Scientist: The target is a DUF655 domain-containing protein from Nanoarchaeota, or possibly one domain of it.

Target sequence: MFKKRLENSKIEEYAVILDFLPLGDPSKNLREPTAYAIGEYYFTLLLLTLKQGTKVEYLEEVYIGSSKREKVKSIIKRLKYEELTLLAKENLENAIMKILEKYESKFVEFFNKAGPINVRLHSLELIPGIGKAVLDRILEEREREPFKSYNDIENRVKGLKNIKKILAQRIIKEISGEEKIKLFTA

Starting minibinder: DDDDLFYGNPDDEEFEKVAAALEKFLKTPTENLDEETKDFIEFAKELVENGETDKAVYYFFLFLKYLAQ

Folding the sequences together gives this model.
């Protein structure tokens, strides 16, 4: 049913620009200003057209929600990783790092609340650099006091550094199809 | 794959056409419509009454794509 499907859908409201093609994109049969972008909520890869005369910068945040849009003309479709330009792929990590910085509380809450996937595997272990020893330290520290920030996690959990970087690595693996379990992506 | 249904949005011209179509659609007598269409009409009317008309237009565009599958 439509309404239930809409309520369960993982729709993006904001996106970060990965690549901008002001004269269009022949590979997608587009002859108007075109952008490749990544959604801020679910890391959805999106192909956008922009209003005529509009310029966007790499890493610029654009509104793509259901209200009036200033720059985005339309969302053409969701993209698979392989459909990105080379430049968009190269820019992907930095865009994700920007999103991770903006939404720190969401990802800190993941560390505070994440649980087992099954009897032998914890969801935190799916993040690069988090093995059983690091996991045990995370669980001990969060039980004592919930984490407040990325810095708080890094300061309290020995052996865990560069949290935004390792989260970005995991998210890219999910986007590229290298990982089947989706922790952060739709 | 089901998520792909909800990513094509109207441009400004298409938005205006869909908005005009929604206005007419919401005035359609409901007694001969299927339940899913009646539910959408009620949902869209609530959005409009709450001042969320742009959202109602956007969801109508998506509803039309849903029906066209």
């Amino acid at each position: 049913m439509f309404k239930k499907r809409l309520e369960n859908s993982k729709i993006e409201e904001y996106a970060v620009i990965l690549d901008f093609l002001p004269l269009g994109d022949p590979s997608k049969n587009l002859r108007e200003p075109t952008a490749y972008a990544i959604g801020e909520y679910y890391f959805t890869l999106l192909l956008l057209t922009l209003k005529q005369g509009t310029k966007v910068e790499y890493l610029e945040e654009v509104y793509i929600g259901s209200s009036k849009r200033e720059k985005v003309k339309s969302i053409i479709k969701r993209l698979k990783y392989e459909e990105l330009t080379l430049l968009a792929k190269e820019n992907l990590e930095n865009a994700i790092m920007k999103i991770l910085e903006k939404y720190e509380s969401k990802f800190v809450e993941f560390f505070n609340k994440a649980g087992p996937i099954n009897v032998r595997l914890h969801s935190l272990e799916l993040i690069p650099g988090i093995g059983k020893a690091v996991l045990d330290r995370i669980l001990e520290e969060r039980e004592r006091e919930p984490f407040k920030s990325y810095n708080d996690i890094e300061n309290r959990v020995k052996g865990l550094k560069n949290i935004k970087k390792i989260l970005a690595q995991r998210i890219i693996k999910e986007i590229s199809g290298e990982e089947k379990i989706k922790l952060f992506t739709a | 794959d089901d998520d792909d249904l909800f990513y094509g949005n109207p441009d400004d011209e298409e938005f205006e056409k869909v908005a005009a179509a929604l206005e007419k659609f919401l005035k359609t007598p409901t007694e001969n419509l299927d339940e899913e269409t009646k539910d959408f009409i009620e949902f869209a009317k609530e959005l409009v009454e709450n001042g969320e008309t742009d959202k109602a237009v956007y969801y109508f565009f998506l509803f039309l794509k849903y029906l066209a599958q």

Colleague: Every structure and binding effect here is a computer prediction, with nothing measured.

Scientist: What does F to V at position 63, in the binder's third helix, do?

Colleague: The starting design has no reliable placement on the target, so F63 has no known contacts. The variant is predicted to bind more weakly. It also lacks a dependable pose, leaving no contacts to explain the drop.

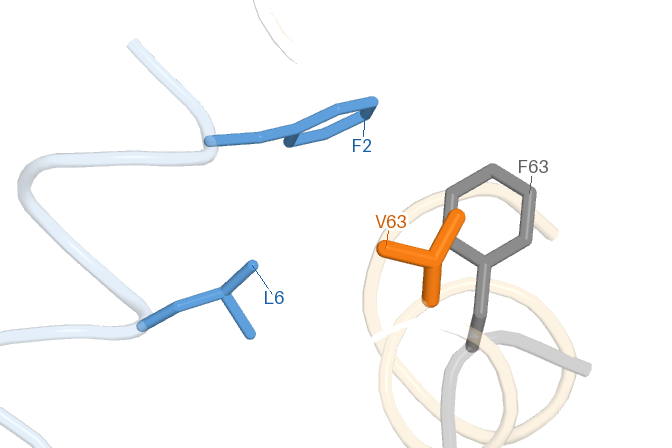
F to V at binder position 63 near target F2 and L6, with the old side chain gray, the new one orange and target residues blue. In every panel, a dashed line is a polar contact in that particular model; a bond that most other predictions lack is treated as absent in the text.

Scientist: And F to I at the same position?

Colleague: Against the starting design, this too is expected to be a weaker binder, and its placement stays uncertain. Both replacements are smaller and β-branched, so the site may prefer a large ring or a residue better suited to a helix.

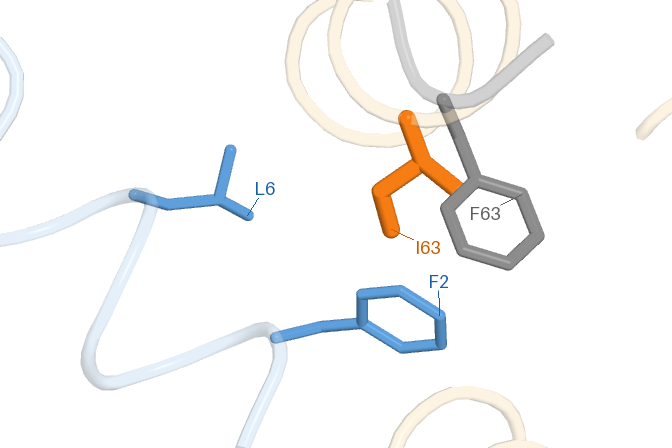
F to I at binder position 63, with target F2 and L6.

Scientist: In that helix, Y59 has no assignable partner either. What about Y to V at position 59?

Colleague: Predicted binding is about the same, and still no trustworthy pose emerges. The starting design remains the current lead.

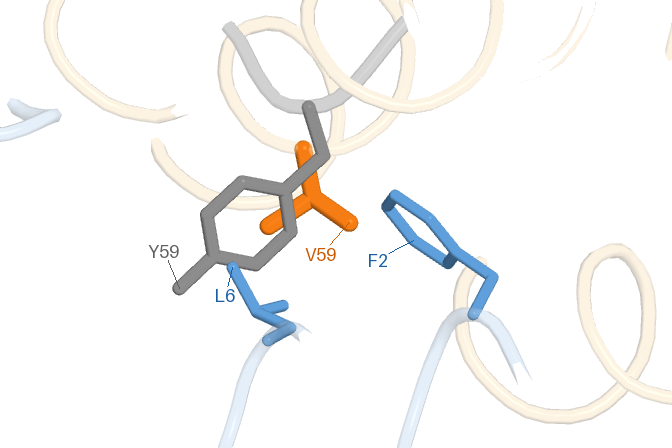
Y to V at binder position 59, with target F2 and L6.

Scientist: What happens with N to S at position 9, in the binder's opening loop, where the contacts are equally unknown?

Colleague: That design is predicted to bind more tightly and becomes the current lead. A defined pose appears. Binder S9 hydrogen-bonds to target R69 and to the backbone of target I75, rests against I75, and forms a backbone-to-backbone hydrogen bond with it too. Serine's short side chain probably lets the loop approach this target strand while placing a hydroxyl within bonding reach.

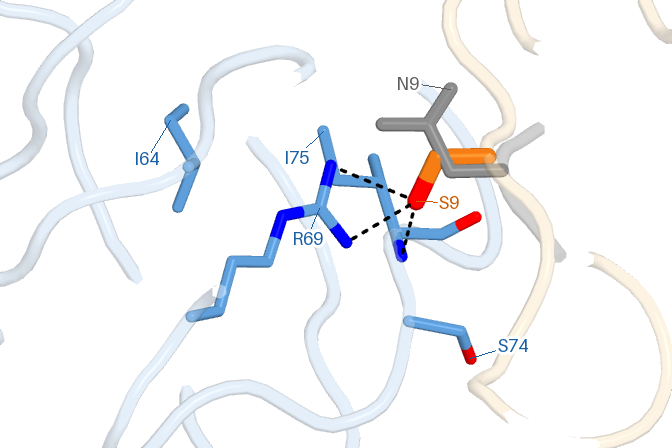
N to S at binder position 9, with target I64, R69, S74 and I75.

Scientist: Next door, the binder's glycine only grazes target I75 and I76. Does G to A at position 8 matter?

Colleague: Predicted binding is essentially unchanged. Alanine brushes the same two residues, so its methyl seems to add little, and the current lead keeps glycine.

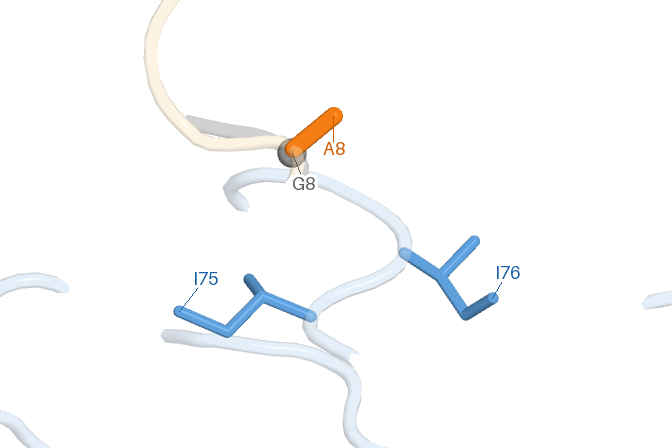
G to A at binder position 8, with target I75 and I76.

Scientist: Binder F6, in the same loop, lies against target F2, R5, L6 and S9. How does F to L at position 6 fare?

Colleague: It is expected to be a stronger binder, and the substitution is carried forward. Leucine retains the packing on target F2, R5 and L6, and its backbone hydrogen-bonds to target S9. Binder D4 gains a backbone hydrogen bond to target R5, binder D12 forms a salt bridge with target K68, and binder Y7 shifts from target T44 and R78 to K77. A smaller hydrophobic side chain may let the loop settle more comfortably against the target's first helix.

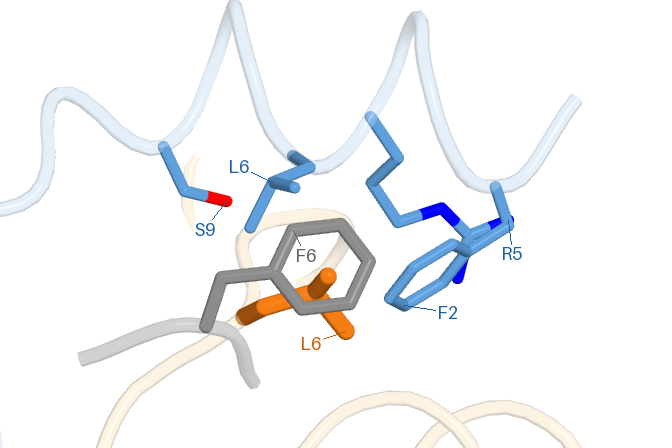
F to L at binder position 6, with target F2, R5, L6 and S9.

Scientist: Y66, in the binder's third helix, also contacts target F2 and R5. What about Y to V at position 66?

Colleague: The prediction is for much weaker binding than the current lead's. Valine touches target F2 but no longer R5. Binder Y7 returns to target T44 and R78, while binder D4 and L6 lose their backbone hydrogen bonds and the latter leaves target L6. Tyrosine's broad ring probably spans both target side chains in a way valine cannot.

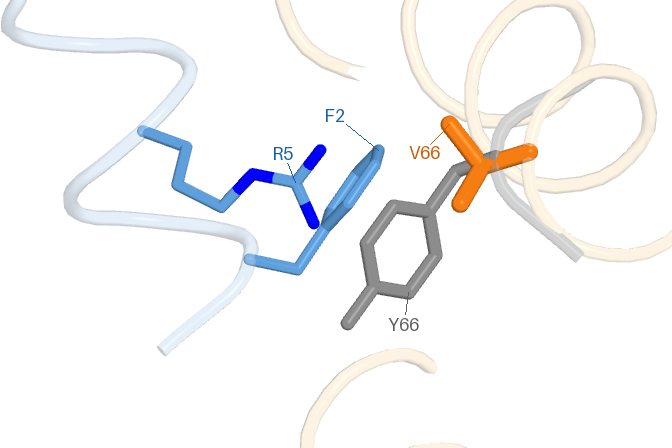
Y to V at binder position 66, with target F2 and R5 and the old binder superimposed on the new pose.

Scientist: In the same helix, binder D54 sits against target loop residues S66 and S67. What follows from D to V at position 54?

Colleague: That variant is expected to be a far weaker binder, and its placement becomes unreliable. Aspartate plausibly suits this polar loop, which also carries positive charge, better than a nonpolar valine does.

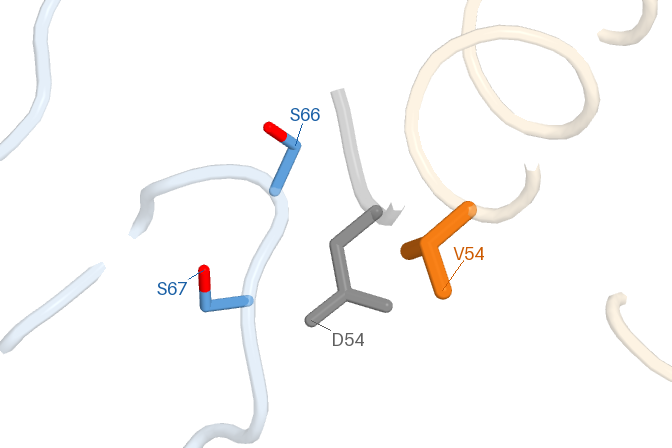
D to V at binder position 54, with target S66 and S67.

Scientist: F15, in the binder's first helix, just skims target S66. And if the step is F to L at position 15?

Colleague: The design is predicted to bind more weakly. Leucine has no consistent target contact. Binder L6 slides from target F2 and R5 toward S9 and I11, binder Y7 picks up target I75, and binder D4 loses its hydrogen bond to target R5. The ring may support the binder's own structure and so help position the loop.

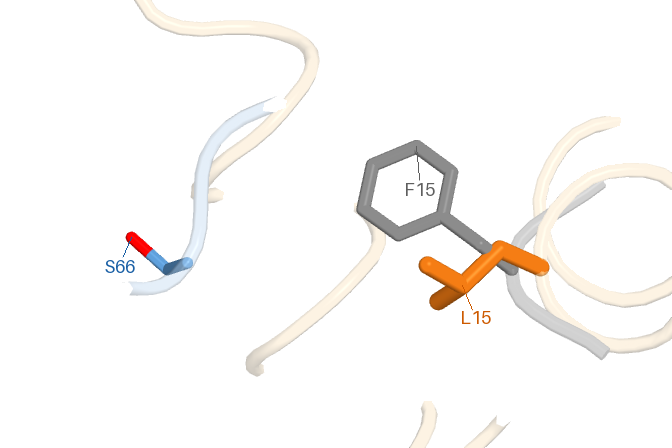
F to L at binder position 15, with target S66.

Scientist: Binder L6 touches target F2, R5 and L6 and hydrogen-bonds to target S9. What does its isomer do, L to I at position 6?

Colleague: Weaker binding is predicted, so leucine stays. Isoleucine only brushes target R5. Binder Y7 gains target R78, but binder D12 loses its salt bridge to target K68, and binder D54 leaves target S66. Shape seems to matter as well as size, with branching close to the backbone fitting poorly here.

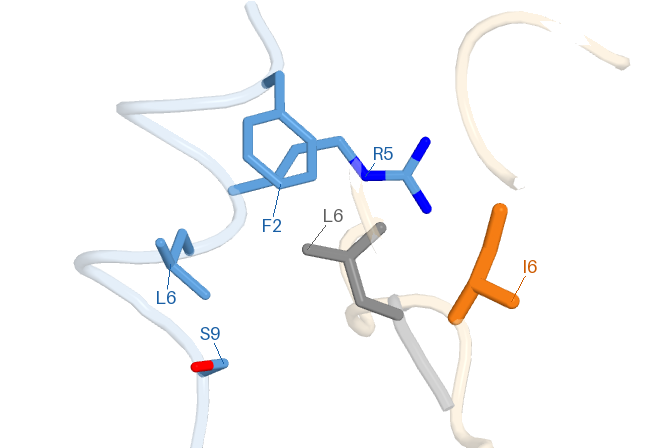
L to I at binder position 6, with target F2, R5, L6 and S9.

Scientist: The binder's loop proline makes only glancing contact with target R69, K73 and S74. How about P to Q at position 10?

Colleague: This is expected to be a much weaker binder, with no dependable pose. Such light contacts hardly explain that. Proline restricts the backbone, so it may hold the neighboring binder S9 in place for hydrogen bonding.

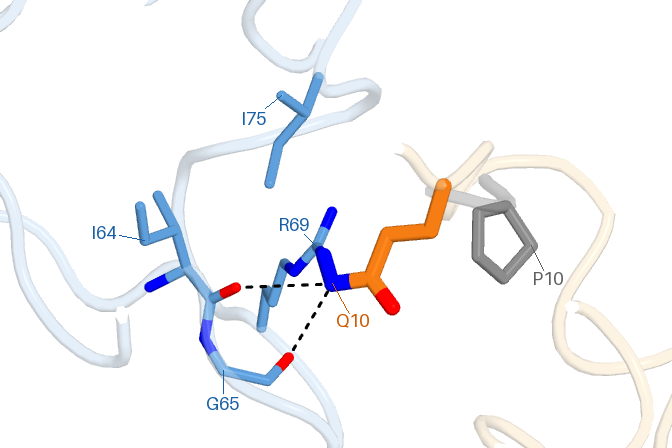
P to Q at binder position 10, with target I64, G65, R69 and I75.

Scientist: Binder G8 still only skims target I75 and I76. What comes of G to Q at position 8?

Colleague: It is predicted to bind more tightly and takes over as the current lead. Glutamine touches that pair just as lightly. The backbone hydrogen bond to target R5 passes from binder D4 to D2, and binder Y7 regains target T44. Binder L6 leaves target F2 and swaps its hydrogen bond to target S9 for packing. The benefit may be indirect, but the contacts don't explain why glutamine helps when alanine, on an earlier lead, does not.

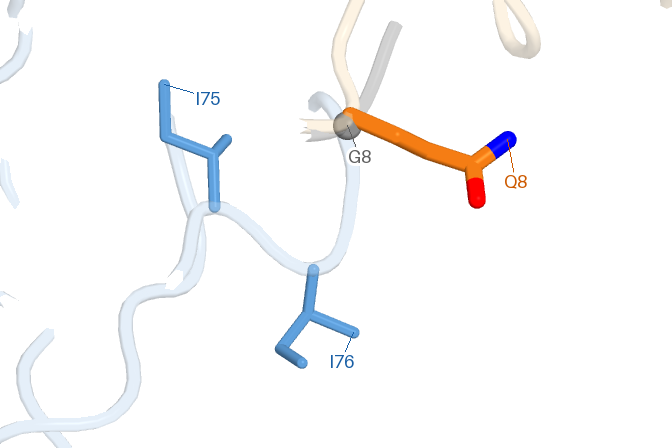
G to Q at binder position 8, with target I75 and I76.

Scientist: Binder L5, also in the loop, has no lasting contact with the target. What about L to F at position 5?

Colleague: The result is expected to be a stronger binder, making it the current lead. Phenylalanine packs against target F2 and R5, while binder L6 lets go of R5. The larger ring probably reaches a surface that leucine misses, where an aromatic neighbor and arginine's flat group both make suitable partners.

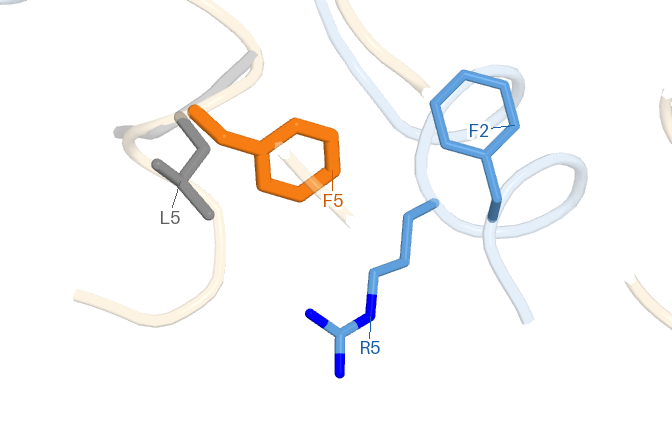
L to F at binder position 5, with target F2 and R5.

Scientist: Binder S9 hydrogen-bonds to target R69 and I75. What does S to F at position 9 do?

Colleague: Binding is predicted to be far weaker, and the pose is no longer reliable. Phenylalanine lacks the hydroxyl and probably crowds the target strand. Asparagine gives no settled pose in the starting design either, suggesting this spot needs a residue that is both very small and polar.

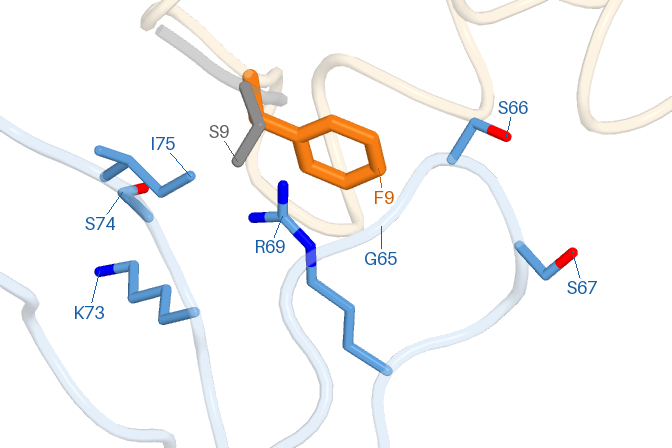
S to F at binder position 9, with target G65, S66, S67, R69, K73, S74 and I75.

Scientist: In the current lead, loop residue Y7 rests on target T44 and R78. How does Y to L at position 7 compare?

Colleague: It is predicted to bind much more weakly. Leucine keeps target R78 but trades T44 for I11. Binder F5 comes off target F2 and R5, although binder L6 regains R5 and binder D4 packs on target R78. Tyrosine's ring may brace the loop against these target strands, keeping binder F5 in position.

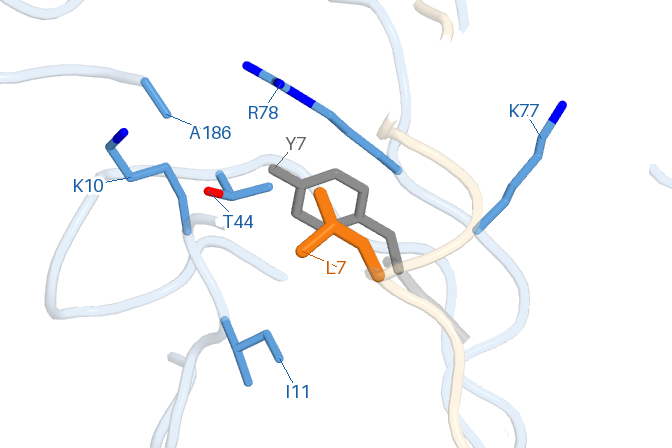
Y to L at binder position 7, with target K10, I11, T44, K77, R78 and A186.

Scientist: Binder D4, near the start of the loop, forms a salt bridge with target R78. What about D to Y at position 4?

Colleague: A far weaker binder is expected. Tyrosine merely grazes target I76, and the salt bridge is gone. Removing a negative charge beside this basic stretch of the target is the likely cost.

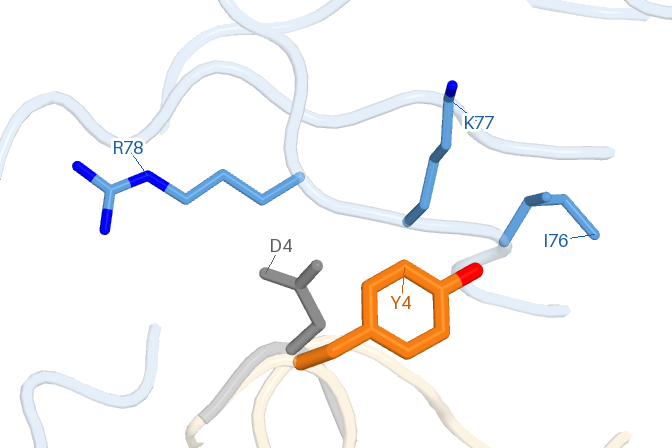
D to Y at binder position 4, with target I76, K77 and R78.

Scientist: Binder Y59, in the third helix, now packs on target L6. What happens with Y to D at position 59?

Colleague: The design is predicted to bind much more weakly than the current lead. Aspartate still touches target L6, but binder F5 loses target R5, and binder D12 loses a salt bridge with target K51. A charge beside the target's leucine is probably unfavorable. Valine's neutral result fits that reading, though it comes from a design without a settled pose.

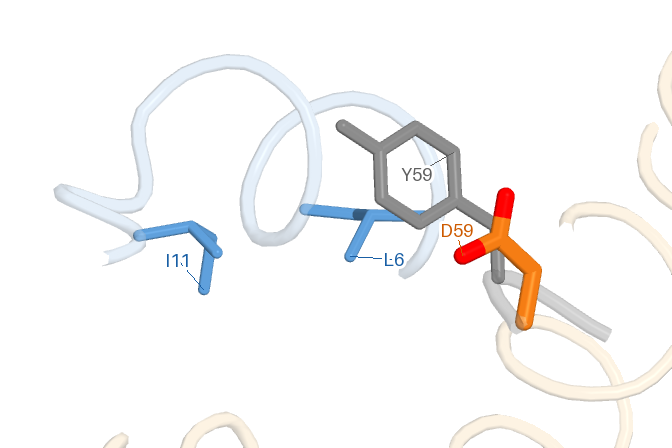
Y to D at binder position 59, with target L6 and I11.

Scientist: Which design comes out best overall?

Colleague: The one carrying L to F at position 5, F to L at position 6, G to Q at position 8 and N to S at position 9. It is predicted to bind far more tightly than the start, with a confidently modelled interface.

Final sequence: DDDDFLYQSPDDEEFEKVAAALEKFLKTPTENLDEETKDFIEFAKELVENGETDKAVYYFFLFLKYLAQ

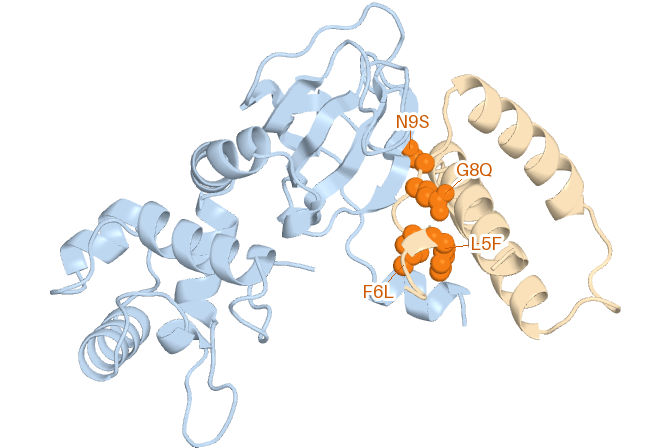
The whole final complex, with the target pale blue, the binder pale orange and side chains that differ from the start as orange spheres.

Scientist: So what does this target want from a binder?

Colleague: The predictions favor hydrophobic cover over the target's first helix. Binder F5 and Y66 lay rings on target F2 and R5, while binder L6 and Y59 meet target L6. Binder F40, F43, L62 and F63 complete that patch, though only position 63 is probed among these.

Along the target's strands, they favor a small hydrogen-bonding serine at binder position 9, with tyrosine at 7, glutamine at 8 and proline at 10. Acidic residues suit the basic surroundings: binder D1 and D4 pair with target R78, binder D3 with target R5, and binder D12 with target K51. Binder D54 suits the target's serine loop, and F15 seems to provide support from behind.

The changes to avoid, by these predictions, are bulk at binder position 9, β-branched residues at 6, 63 or 66, leucine in place of the rings at 7 or 15, a negative charge at 59, and losing the proline at 10 or the aspartates at 4 and 54.